User: What surface does this minibinder cover on its target, a DUF3846 domain-containing protein from an unclassified Fibrobacter?

Target: MKIKAFLIDVIGGNSRVVEIENKLEDYYRELHCELIDIQSRKVGKKVFDIICDDEGLMKEDNKISAIDNLGAPMFVGNLLVVNCKDGVETGLEDDEIEYVRERVQKLCTRNFPEGYEMLTQVEYC

Starting binder: KLFPSIESAIDQVKSVLAQYKERAGDDRSFEFLFKTSSEEDLEDLKEVAKELDGDPDIKASLEYEKDNKGDYNIKLYAELK

Modelled complex:
């Protein structure tokens, strides 16, 4: 069964909705990693599950992909944002997708002039 | 709102610049892109750029234009000196 997730893609620079199966193989493909971590976080006032590379902080070239309200880095590398209902990862509804999209901030750099998007307003639950 | 406060926005920009300065890479110039219909948000970002440009280690400026839907497309430029 496929679910809608919001991908923060710091490699390609384009955040977007993806349809994935709730399976490790699909997570590995989108996150470009072999070991994932899943963390509940507030994004603004709503709680989501964020799926990330468990080893991402150990990789030198990963871009900052999520920050809190003070700009402190919360995640690096690609992220999948999904809903969480009763402790289970589920697909995002259209209003949740728009809510997350409104909280991405585009950043361009000299070495990446196309830019990429960071998730903002990320806080511990 | 784009930020809880002008101070929060300044802190966020400085933190991002500091994090990239400490990482392996040579990026020293950054553009933060915002879109808002709020005149208040635009004026806040003008103040953010002014305060950042006052830092001896940072060069900052703001460019914006209003699109046909009434939204401001805002570029906050920041560079580590």

Model: It covers several target strands and neighbouring loops, using its first helix, its first strand and the loop between them. Every structure and binding effect described here is computed rather than measured. Each mutant is compared with the parent, the best design so far.

User: What do S8T in the helix and D26P in the loop do?

Model: Predicted binding is weaker. In the parent, S8 hydrogen-bonds to the backbone of target N69, and D26 to target N111. The mutant cannot be placed reliably, so its contacts are unknown and neither edit can be singled out.

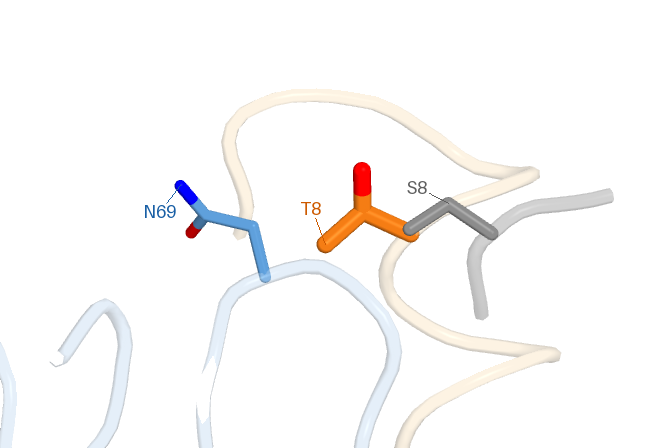
S8T beside target N69, with the old side chain gray, the new one orange and target residues blue. Dashes in these pictures mark polar contacts in a single prediction; a bond that most other predictions lack is treated as absent in the text.

User: And D11E with Q19F, both in the helix?

Model: Predicted affinity rises sharply, and this becomes the parent. Binder position 11 only grazes the target before and after. Q19 lies against target I64 and P73, whereas F19 meets I64 and V76. An aromatic ring plausibly suits this hydrophobic patch better than an amide, though the edits are not tested separately.

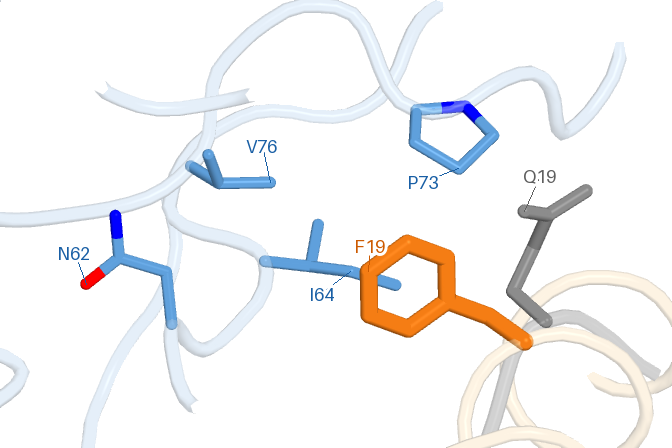
Q19F with target N62, I64, P73 and V76.

User: What about F3Q near the N-terminus with F34L in the strand?

Model: The pair is expected to hurt. Binder position 3 loses its faint contact with target Q121, and L34 only brushes target Q105, where F34 rests its ring. Either loss could contribute.

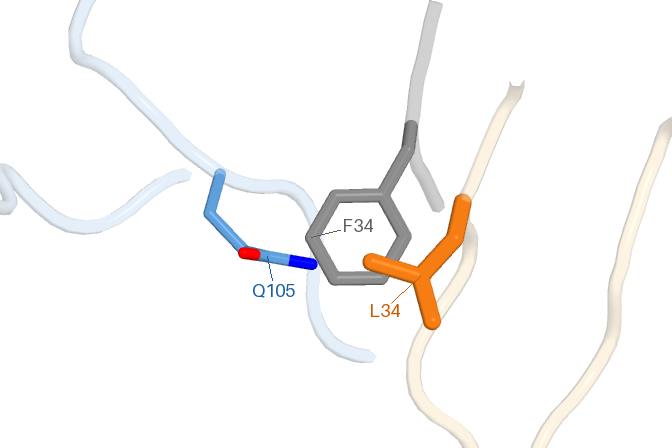
F34L beside target Q105.

User: How does G25Y in the loop fare?

Model: It is a better predicted binder and is carried forward. The glycine's backbone hydrogen bond to target N111 gives way to tyrosine packing against target K63, whose long side chain may offer the ring a nonpolar surface. Contacts also shift elsewhere, with binder V16 reaching target I64.

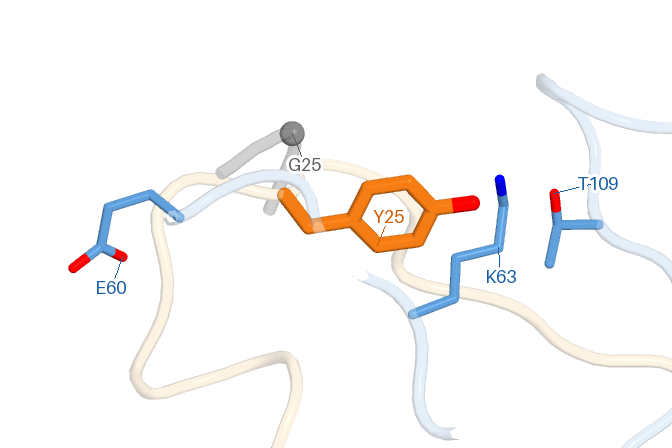
G25Y near target E60, K63 and T109, with the old binder laid onto the new pose.

User: And E31L in the strand?

Model: Predicted binding is much weaker. Both residues pair their backbone with target C108 and pack against it, so the contacts do not explain the drop.

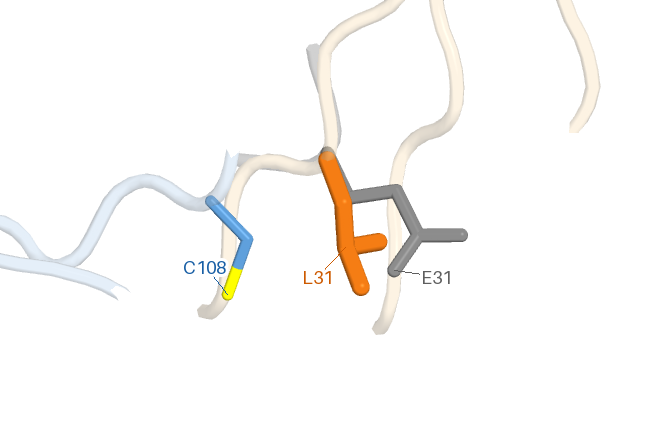
E31L beside target C108.

User: What happens with E11L in the helix and A24Q in the loop?

Model: Predicted affinity falls. L11 settles against target L70, which E11 only skims, but binder position 24 loses its backbone hydrogen bond to target E60, and binder R23 stops packing there. The loop's losses may outweigh the new hydrophobic contact.

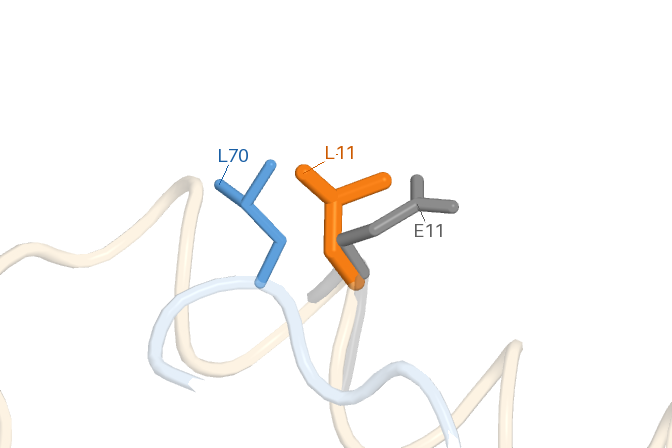
E11L beside target L70.

User: How about Y20W in the helix with S29E in the strand?

Model: This mutant is a poorer predicted binder. E29 turns a glancing contact with target R110 into a salt bridge and a backbone hydrogen bond. W20 lies against target K63, T109 and Y116, but lacks the tyrosine's hydrogen bonds to target Y116 and the I64 backbone, which may matter more.

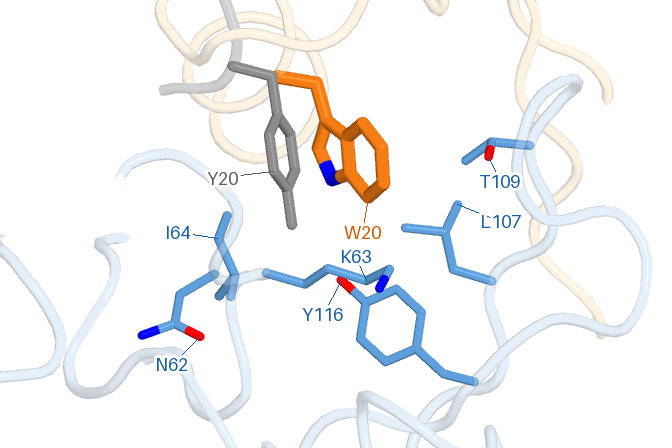
Y20W among target K63, I64, L107, T109 and Y116.

User: And Y20F with E31F?

Model: Predicted affinity falls steeply. Lacking the hydroxyl, F20 loses the tyrosine's hydrogen bonds, and it rests on target T109 instead of K63 and I64. F31 keeps the contacts with target C108. The hydroxyl is a plausible cause, but replacing binder E31 alone can also be costly.

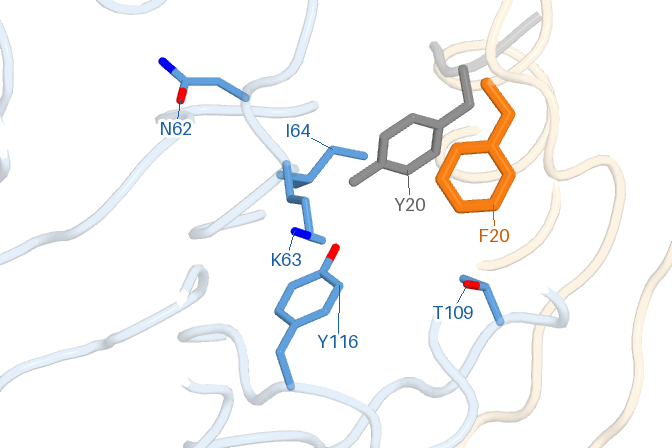
Y20F among target K63, I64, T109 and Y116.

User: What if Y20F comes with L33D in the strand?

Model: That is expected to hurt badly. The parent's L33 hydrogen-bonds through its backbone to target Q105 and K106 and leans on K106, while the mutant has no dependable modelled placement. Aspartate favors strands less than leucine and offers less nonpolar surface, which may compound the loss of the Y20 hydroxyl.

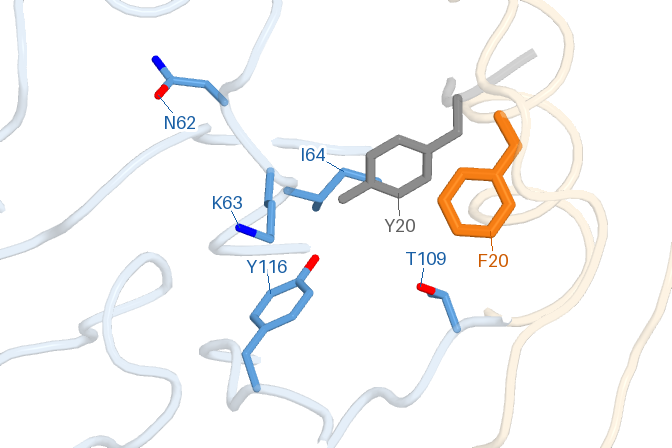
Y20F with target N62, K63, I64, T109 and Y116.

User: What does F32D do in the strand?

Model: Predicted binding is far weaker. F32 covers target Q105 and L107, and no reliable complex emerges with aspartate. A short, charged side chain probably cannot replace a ring against that leucine.

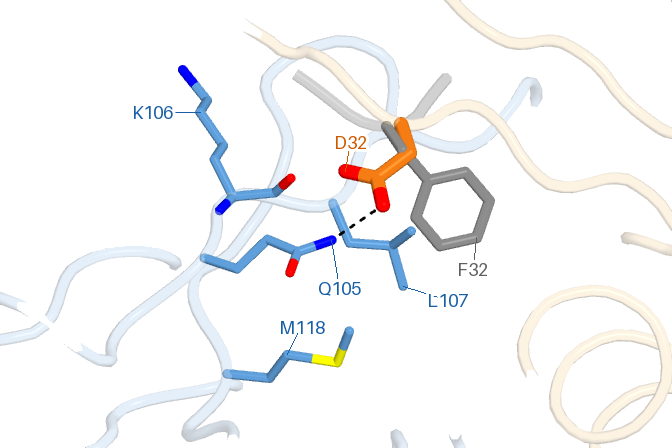
F32D with target Q105, K106, L107 and M118.

User: And D27G in the loop?

Model: It is a much poorer predicted binder. D27 hydrogen-bonds to target T109 and N111, including the N111 backbone, whereas glycine hardly reaches target R110 and N111. The carboxylate likely fastens the two loops together, and glycine may also add flexibility.

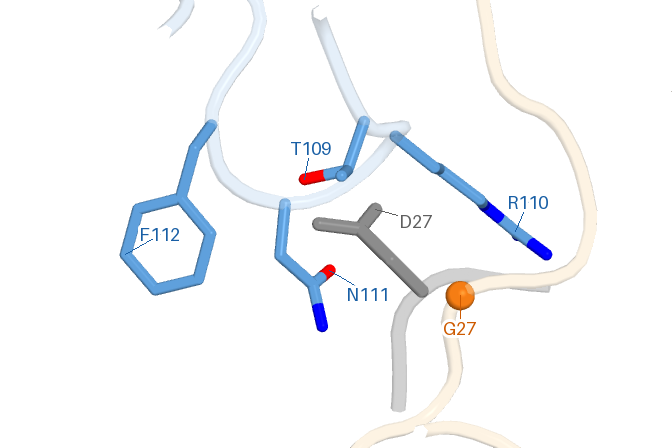
D27G with target T109, R110, N111 and F112.

User: How does E31Q compare?

Model: Predicted affinity falls. Glutamine keeps the backbone pairing with target C108 but no longer packs against it. Since leucine keeps that packing and fares worse still, the lost charge may matter, although no salt bridge from binder E31 appears.

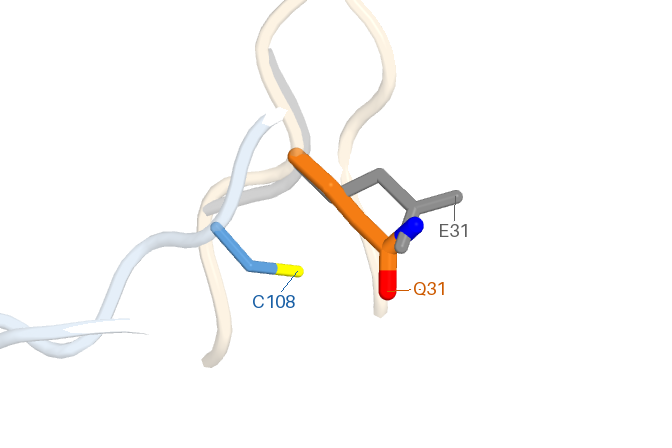
E31Q beside target C108.

User: What about Q12M in the helix?

Model: It is expected to help, and this mutant becomes the parent. M12 retains the glutamine's contacts with target I67 and G71 and extends to Q105 and M118. A flexible, nonpolar side chain seems to fit this partly hydrophobic surface better.

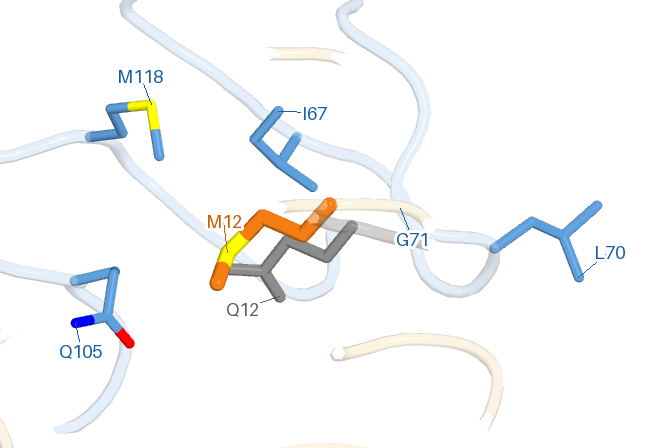
Q12M among target I67, L70, G71, Q105 and M118.

User: And F34L on its own?

Model: Predicted binding is weaker. Leucine still sits against target Q105, but binder M12 loses its contact with that residue, and binder L33 its backbone hydrogen bond to it. The larger ring may help organize this part of the interface.

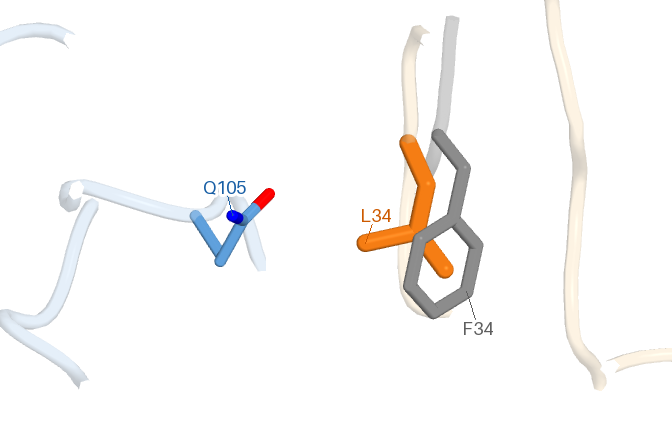
F34L next to target Q105.

User: What do F30V and E31V do together in the strand?

Model: Predicted affinity rises, and both edits are kept. V30 contacts target L107 and T109 as F30 does, and V31 preserves the backbone pairing with target C108. Nearby, binder D27 gains contacts with target R110. Valine's preference for strands may offset any cost of removing the glutamate, but neither edit can take the credit alone.

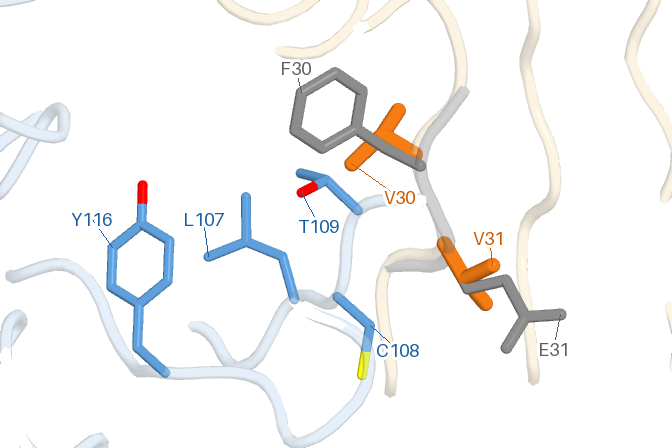
F30V and E31V with target L107, C108, T109 and Y116.

User: How about R23N in the loop?

Model: Predicted binding is about the same, so the parent stays. In this parent R23 only grazes target K59 and E60, so little seems lost when asparagine makes no lasting contact.

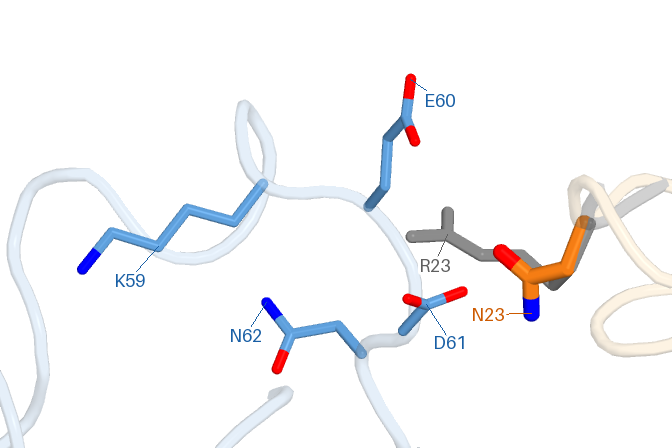
R23N near target K59, E60, D61 and N62.

User: And Y25R in the loop with L33V in the strand?

Model: Predicted affinity is essentially unchanged, and neither edit is kept. In this parent Y25 lies against target D61, N111 and F112, and R25 trades that packing for a salt bridge to D61. V33 preserves the leucine's contacts with target Q105 and K106. The edits may each be neutral, or they may cancel.

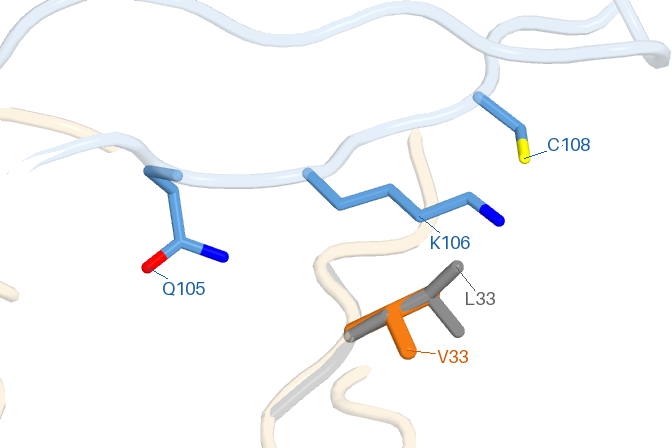
L33V with target Q105, K106 and C108.

User: Which design is best overall?

Model: The one carrying D11E, Q12M, Q19F, G25Y, F30V and E31V, a far better predicted binder than the start.

Its sequence: KLFPSIESAIEMVKSVLAFYKERAYDDRSVVFLFKTSSEEDLEDLKEVAKELDGDPDIKASLEYEKDNKGDYNIKLYAELK

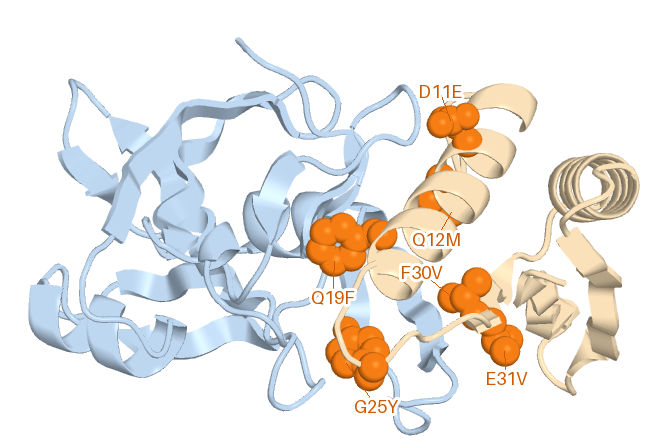
The whole final complex, with the target pale blue, the binder pale orange and side chains that differ from the start as orange spheres.

User: So what does this target want from a binder?

Model: The predictions favor a binder strand that pairs its backbone with target K106 and C108, with phenylalanine at 32 and 34 over the target's Q105 and L107 patch. Valines suit binder positions 30 and 31 as a pair, and leucine or valine appears acceptable at 33.

On the helix, they favor methionine at 12 against target I67 and M118, probably phenylalanine at 19 against target I64 and V76, and probably tyrosine at 20 for its hydrogen bonds. In the loop, they favor tyrosine over glycine at 25, and aspartate at 27 to bond with target T109 and N111.

They argue against aspartate at binder position 32, glycine at 27, leucine at 34, and leucine or glutamine at 31. Replacing binder Y20 or putting aspartate at 33 also looks risky, though that evidence comes only from paired edits.